Interviewer: The target is the ATP synthase F1 complex delta/epsilon subunit N-terminal domain-containing protein from Candidatus Beckwithbacteria.

Target sequence: MAEDKSKLHLIIVDPDKIIYEGDALRVFAPGKIAELALLPQHTPLYSELTAGTIKVEEVSGGNQEFKIDGGVAKIQNNELHILIGF

Starting minibinder: SELAAIALRLLRKAREDDDAISDDAILQLMEDFTASASDEIVKALLRRVTKAFLKHREKAKKKGKASLRRLYIFFLTALIILDDDYEEERRRRQ

A model of the two together, with the target as the first chain:
Amino acid sequence: MAEDKSKLHLIIVDPDKIIYEGDALRVFAPGKIAELALLPQHTPLYSELTAGTIKVEEVSGGNQEFKIDGGVAKIQNNELHILIGF
Amino acid sequence: SELAAIALRLLRKAREDDDAISDDAILQLMEDFTASASDEIVKALLRRVTKAFLKHREKAKKKGKASLRRLYIFFLTALIILDDDYEEERRRRQ
């Protein structure tokens, strides 16, 4: 829709399907060294993820959690792509 | 990078045509990405990506062409994300 600098567009996928797609205020992901806090207007970054939990604070006010065994994450231009299950 | 450009061309082909891409083309590209990566963490991730592609390929073949096409798109996207030069090129477009 319109570009909105107050939110991230999050997509979590595995090789078979889309796990989650939606707009988020903040996302926490299990980074290799420490938990990553991924917010709107984050500088471009890719990161390896370890086993742990992705936590999503939704624009709607809800919260979602996804347990993962690892993956990769890329954030740029308020888009956050998380690839898991591989 | 030149490898990322190749991956993007294959990705476009995969989105347009069910039969546009072969397993061999993707595996060769994965090998080339792994050989060219300078970061050992990225190399290890690329090896894991290659192993995962081989594992999921057999399941996708049994499910049919649409499943295989989605798998190709997923793994080509993963290669593009793991490209060392992608961040530098993107920054220049800003």
């Amino acid at each position: 829709m319109a570009e909105d600098k107050s939110k991230l567009h999050l997509i979590i996928v595995d090789p078979d399907k889309i796990i989650y797609e939606g707009d988020a205020l903040r996302v926490f992901a299990p980074g290799k060294i420490a938990e990553l806090a991924l917010l709107p207007q984050h500088t471009p970054l890719y990161s390896e993820l370890t086993a742990g939990t992705i936590k999503v604070e939704e624009v709607s006010g809800g919260n979602q959690e996804f347990k993962i065994d690892g993956g990769v994450a890329k954030i740029q231009n308020n888009e956050l792509h998380i690839l898991i299950g591989f | 990078s030149e490898l990322a450009a190749i991956a993007l061309r294959l990705l476009r082909k995969a989105r347009e045509d069910d039969d546009a891409i072969s397993d061999d083309a993707i595996l060769q590209l994965m090998e080339d990405f792994t050989a060219s990566a300078s970061d050992e963490i990225v190399k290890a991730l690329l090896r894991r990506v290659t192993k995962a592609f081989l594992k999921h390929r057999e399941k996708a073949k049994k499910k049919g062409k649409a499943s295989l096409r989605r798998l190709y798109i997923f793994f080509l996207t993963a290669l593009i994300i793991l490209d060392d030069d992608y961040e530098e090129e993107r920054r220049r477009r800003q």

Designer: Every structure and outcome here is computed, and none has been confirmed by experiment.

Interviewer: What does Ala52→Asp do in the binder's third helix?

Designer: It ranks far lower than the starting design. Ala52 rests against the target's Phe86, while the aspartate variant has no reliable placement. Burying a charge against that ring is probably costly.

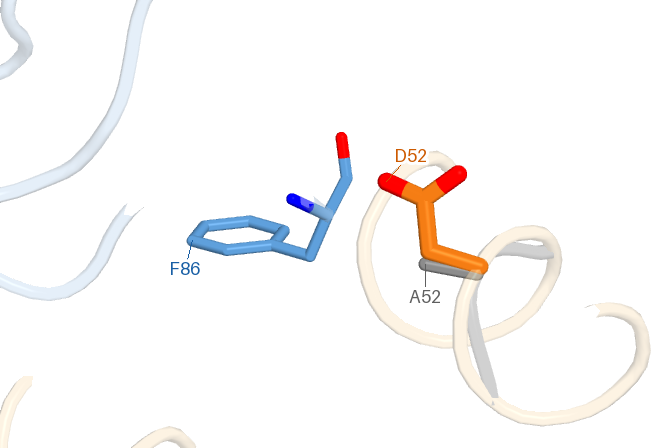
Ala52→Asp overlaid on the earlier pose near target Phe86, with the old side chain gray, the new one orange and target residues blue. The close-ups each come from a single predicted structure, whose polar contacts are dashed; the text counts only contacts that most of the models share.

Interviewer: And Gln94→Asn, at the binder's tail?

Designer: The ranking is essentially unchanged. Neither amide makes a lasting contact with the target. Binder Tyr86 picks up a contact with target Tyr46, without evident benefit, so Gln94 stays.

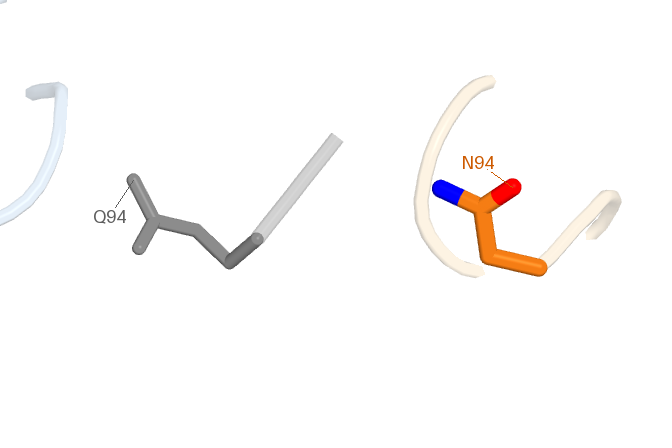
Gln94→Asn, with no target residue close enough to draw.

Interviewer: How does Ile81→Pro fare in the fourth helix?

Designer: It is strongly disfavored by the calculation. Ile81 lies against target Lys74 and Leu83, and with proline the binding mode becomes uncertain. Proline offers less hydrophobic reach and lacks a backbone NH, so it may both weaken packing and distort the helix.

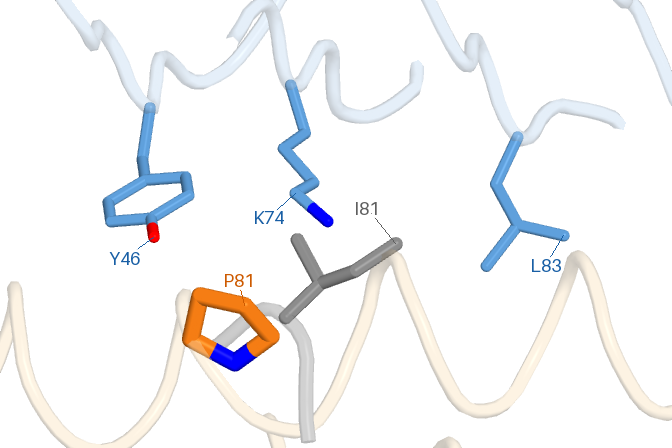
Ile81→Pro beside target Tyr46, Lys74 and Leu83.

Interviewer: What about Phe74→Val, in the same helix?

Designer: It is predicted to impair binding. The binder's Phe74 spreads across target Val13, Asp14, Pro15, Leu83 and Phe86. Valine is probably too short to cover that patch, and the variant cannot be positioned with confidence.

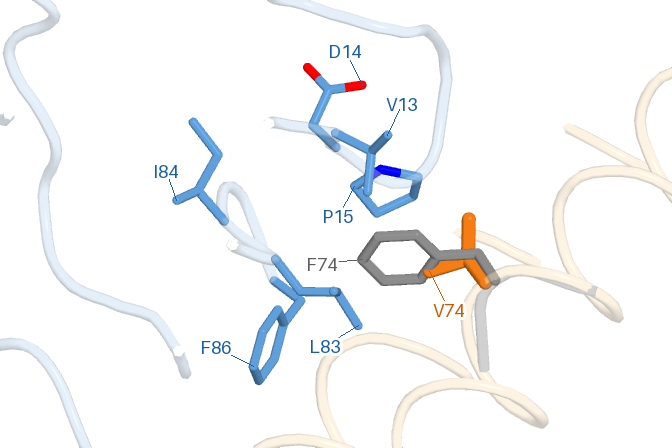
Phe74→Val overlaid on the earlier pose by target Val13, Pro15, Leu83 and Phe86.

Interviewer: What comes of Leu82→Phe?

Designer: It ranks lower. Leu82, in the fourth helix, meets Val72 on a target strand. Phenylalanine remains hydrophobic but yields no dependable pose, perhaps because a rigid ring fits less well there than leucine.

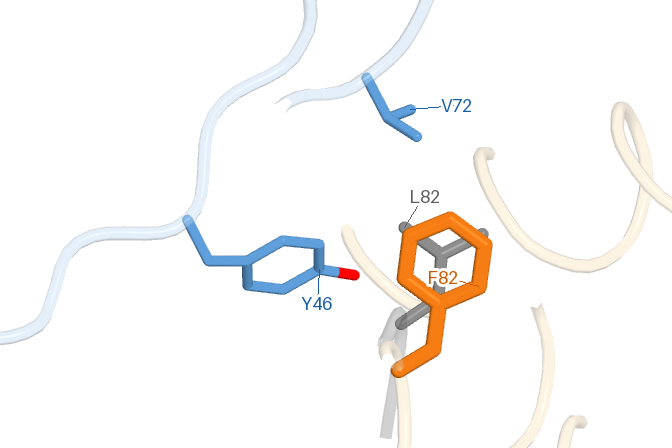
Leu82→Phe near target Tyr46 and Val72.

Interviewer: And Leu45→Phe, in the third helix?

Designer: That is expected to reduce affinity. Leu45 leans on target Glu48, whereas the variant's placement is unclear. The ring may be too bulky for this spot.

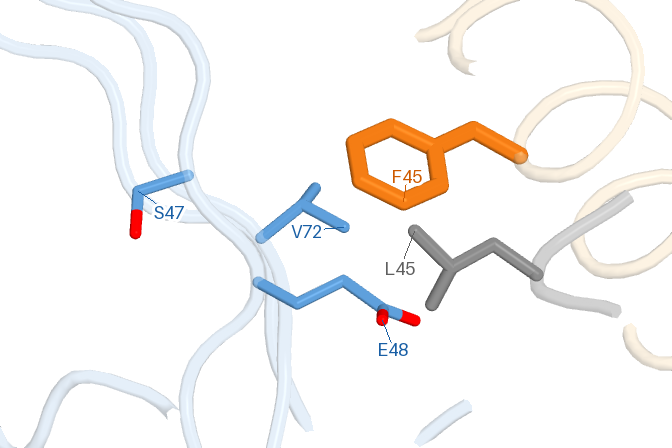
Leu45→Phe near target Ser47, Glu48 and Val72.

Interviewer: How does Phe74→Met compare with the running best?

Designer: The calculation disfavors it, and its pose is uncertain. Methionine is longer than valine, but its flexible chain lacks a flat face to lay across target Pro15, Leu83 and Phe86. Hydrophobicity alone seems insufficient here.

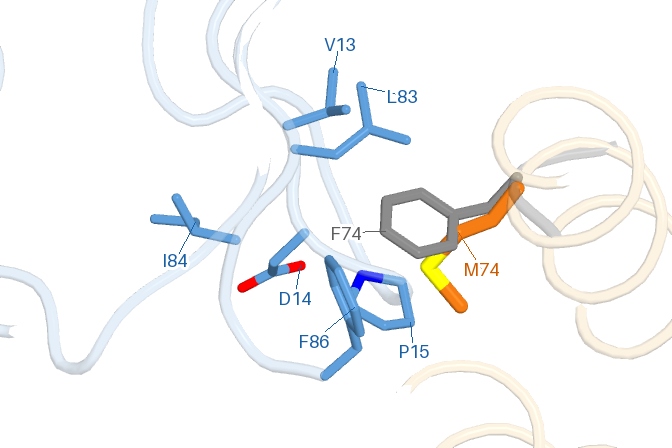
Phe74→Met overlaid on the earlier pose by target Val13, Pro15, Leu83 and Phe86.

Interviewer: What happens with Leu82→Gln?

Designer: It is predicted to destabilize the complex, and no clear binding mode emerges. A polar amide is presumably a poor partner for target Val72. Together with the phenylalanine result, this suggests that both leucine's shape and its nonpolar character matter.

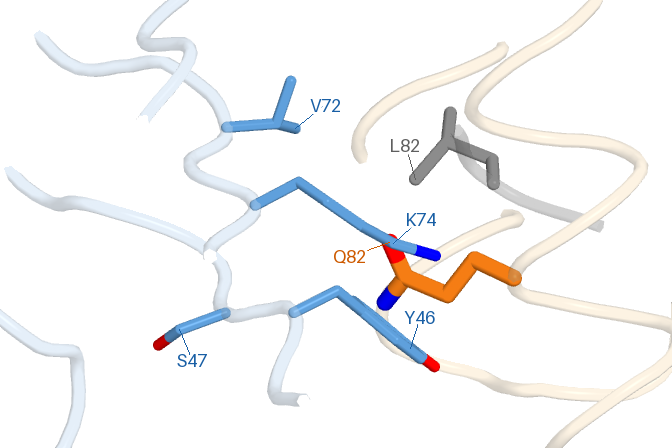
Leu82→Gln overlaid on the earlier pose near target Tyr46, Val72 and Lys74.

Interviewer: And Glu87→Pro, in the fifth helix?

Designer: It ranks about level. Neither residue steadily engages the target, which may explain why even proline is tolerated. The starting design remains the running best.

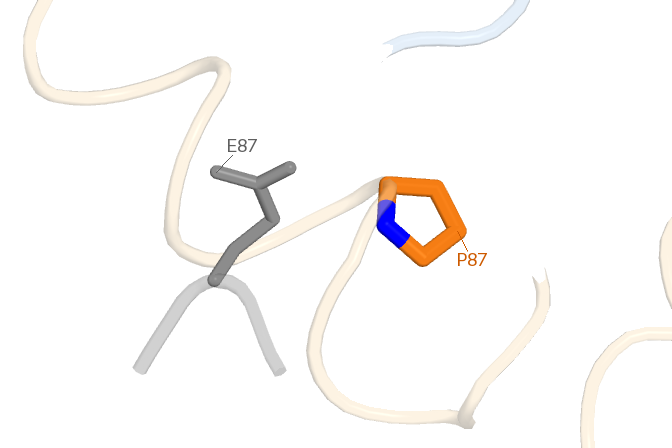
Glu87→Pro, with no target residue within drawing range.

Interviewer: What does Phe74→Trp do?

Designer: It is predicted to improve binding greatly, and becomes the running best. Tryptophan keeps the contacts with target Val13, Asp14, Pro15, Leu83 and Phe86, and adds a hydrogen bond to the backbone of target Ile84. Its indole supplies a broad face and an NH donor, which plausibly suits this patch.

The pose also shifts. Binder Arg15 forms a salt bridge with target Glu21, and binder Arg70 settles against target Asp16, hydrogen bonding to its backbone. These may share in the gain.

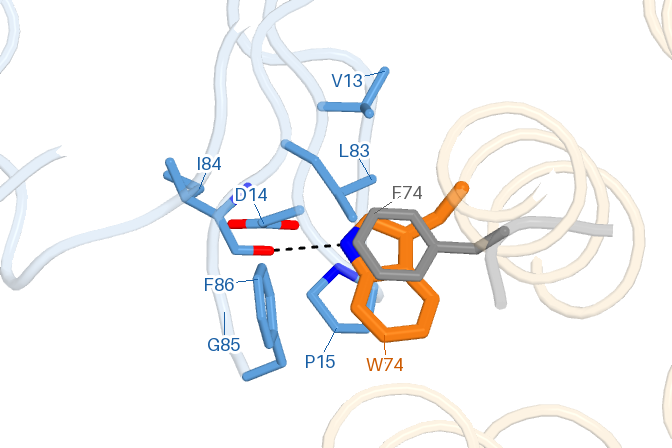
Phe74→Trp among target Val13, Pro15, Leu83, Ile84 and Phe86.

Interviewer: With Trp74 in place, how about Ala78→Trp?

Designer: It ranks far below the running best. Ala78, a helical turn beyond Trp74, sits against target Leu83. The variant has no trustworthy pose, probably because an indole overfills a space suited to a methyl group.

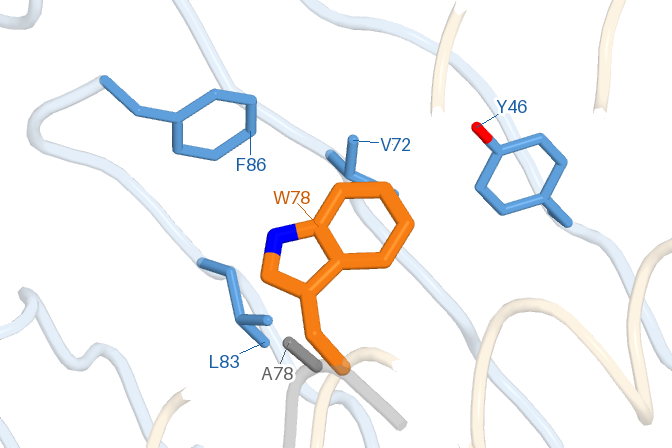
Ala78→Trp near target Tyr46, Val72, Leu83 and Phe86.

Interviewer: What about Tyr86→Leu in the binder's fifth helix?

Designer: The predicted effect is negligible. The tyrosine touches target Tyr46, while leucine finds no steady partner. That contact appears dispensable, and the replacement is not carried forward.

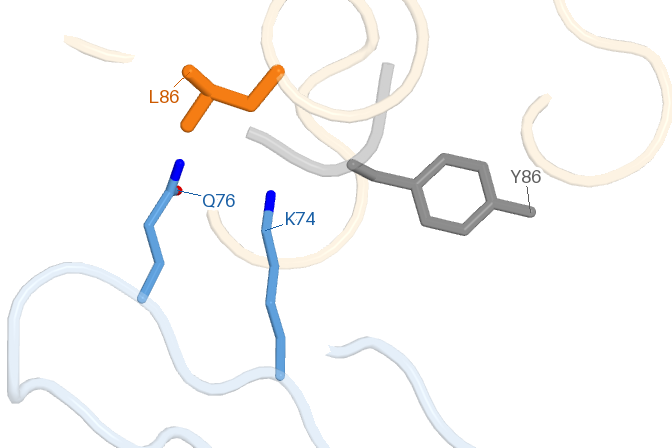
Tyr86→Leu near target Lys74 and Gln76.

Interviewer: And Leu45→Ile?

Designer: It is favored by the calculation and joins the running best. In the Trp74 design, Leu45 only grazes target Tyr46, Glu48, Val72 and Phe86. Isoleucine makes firm contact with that Phe86, and binder Ile73 also meets target Ile18. Branching closer to the backbone may fill this space better than either leucine or the larger phenylalanine.

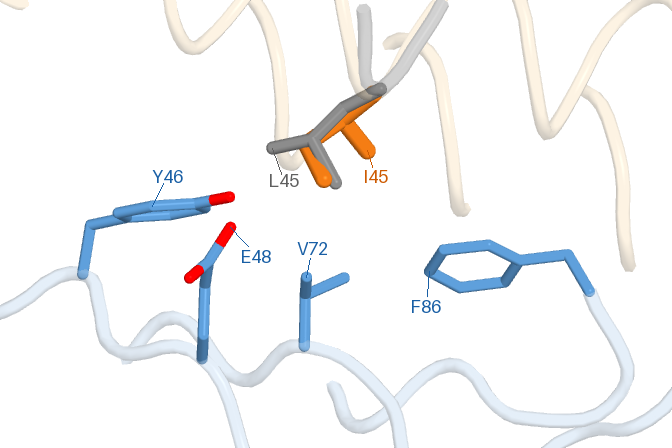
Leu45→Ile beside target Tyr46, Glu48, Val72 and Phe86.

Interviewer: How does Val42→Lys fare in the third helix?

Designer: It is expected to enhance affinity, and is carried forward too. Valine has no regular partner on the target, but lysine reaches target Tyr46, probably laying its long carbon chain along the ring. Binder Leu82 also gains contact with Tyr46, and binder Ile45 with target Glu48, while the contact between binder Ile73 and target Ile18 disappears.

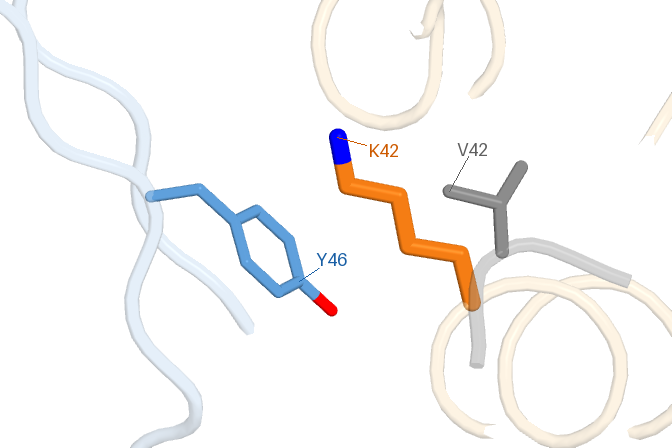
Val42→Lys beside target Tyr46.

Interviewer: What does Tyr86→Ala do?

Designer: The ranking hardly moves. In the running best, the binder's Tyr86 now rests on target Pro44. Alanine gives that up at no apparent cost, again suggesting a peripheral role. Tyrosine stays.

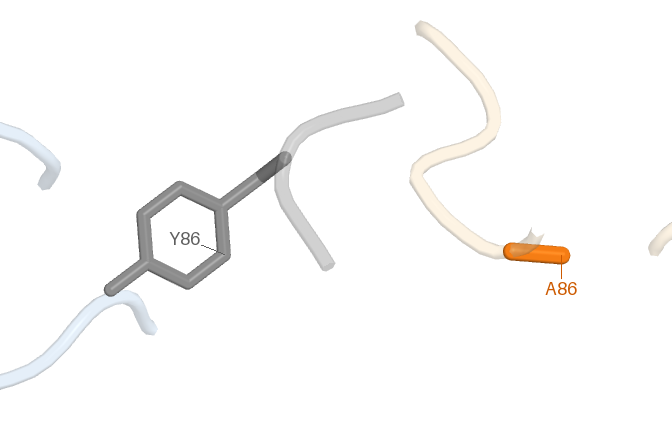
Tyr86→Ala, with no target residue near enough to show.

Interviewer: And Asp83→Ser, in the loop after the fourth helix?

Designer: The calculation is indifferent to it. Aspartate only brushes target Lys74, whereas serine hydrogen bonds to it. The new bond may simply offset a lost charge attraction, though the contacts don't settle this. Asp83 is retained.

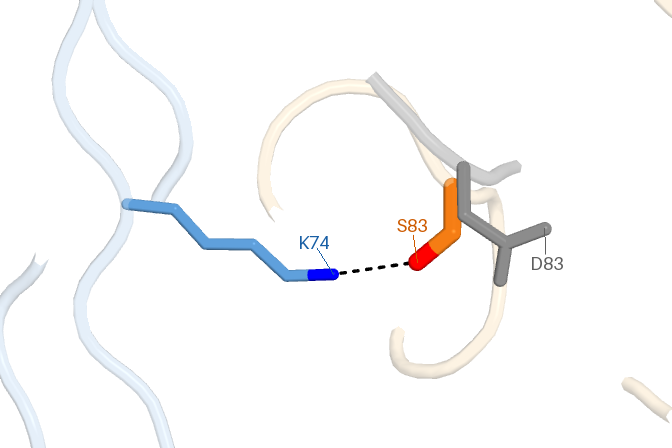
Asp83→Ser beside target Lys74.

Interviewer: What about Tyr86→Glu?

Designer: It ranks about the same and is not adopted. Glutamate loses the contact with target Pro44 and makes no stable new one. Leucine, alanine and glutamate all perform like tyrosine, so this position seems permissive.

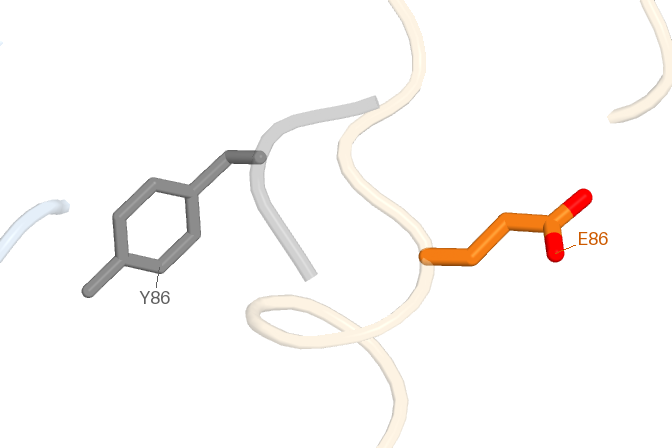
Tyr86→Glu, with no target residue close enough to appear.

Interviewer: Which design comes out best overall?

Designer: The one carrying Val42→Lys + Leu45→Ile + Phe74→Trp. It ranks far higher than the start, and its interface is predicted with confidence.

Final sequence: SELAAIALRLLRKAREDDDAISDDAILQLMEDFTASASDEIKKAILRRVTKAFLKHREKAKKKGKASLRRLYIWFLTALIILDDDYEEERRRRQ

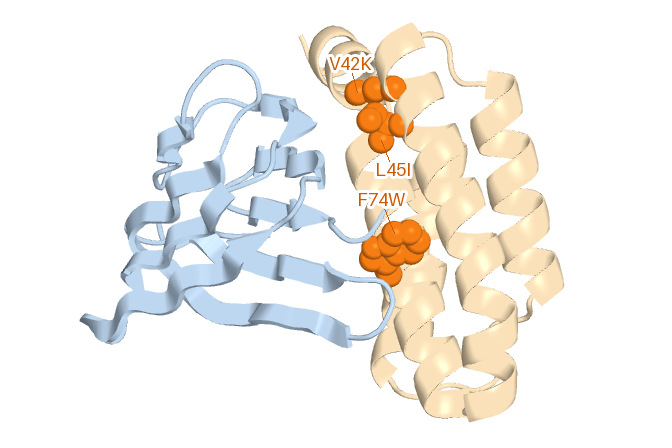
The final complex, with the target pale blue, the binder pale orange and the side chains that differ from the start as orange spheres.

Interviewer: What does this target want from a binder?

Designer: The predictions favor close hydrophobic coverage of its strands and neighboring loops, mainly by the binder's third and fourth helices. Binder position 74 does best with tryptophan, spanning target Val13, Pro15, Leu83 and Phe86 and bonding to the Ile84 backbone. Isoleucine suits position 45, against target Glu48, Val72 and Phe86. Lysine at 42, isoleucine at 81 and leucine at 82 gather around target Tyr46, while alanines at 52 and 78 fit snugly against target Phe86 and Leu83, respectively.

Binder Arg15, Arg48 and Arg70 add polar links to target Glu21 and the backbones of Phe86 and Asp16, though no replacement tests them. Binder positions 83, 86, 87 and 94 tolerate the changes tried, without gain.

The predictions argue against valine or methionine at binder position 74, aromatic bulk at 45, 78 or 82, aspartate at 52, glutamine at 82 and proline at 81.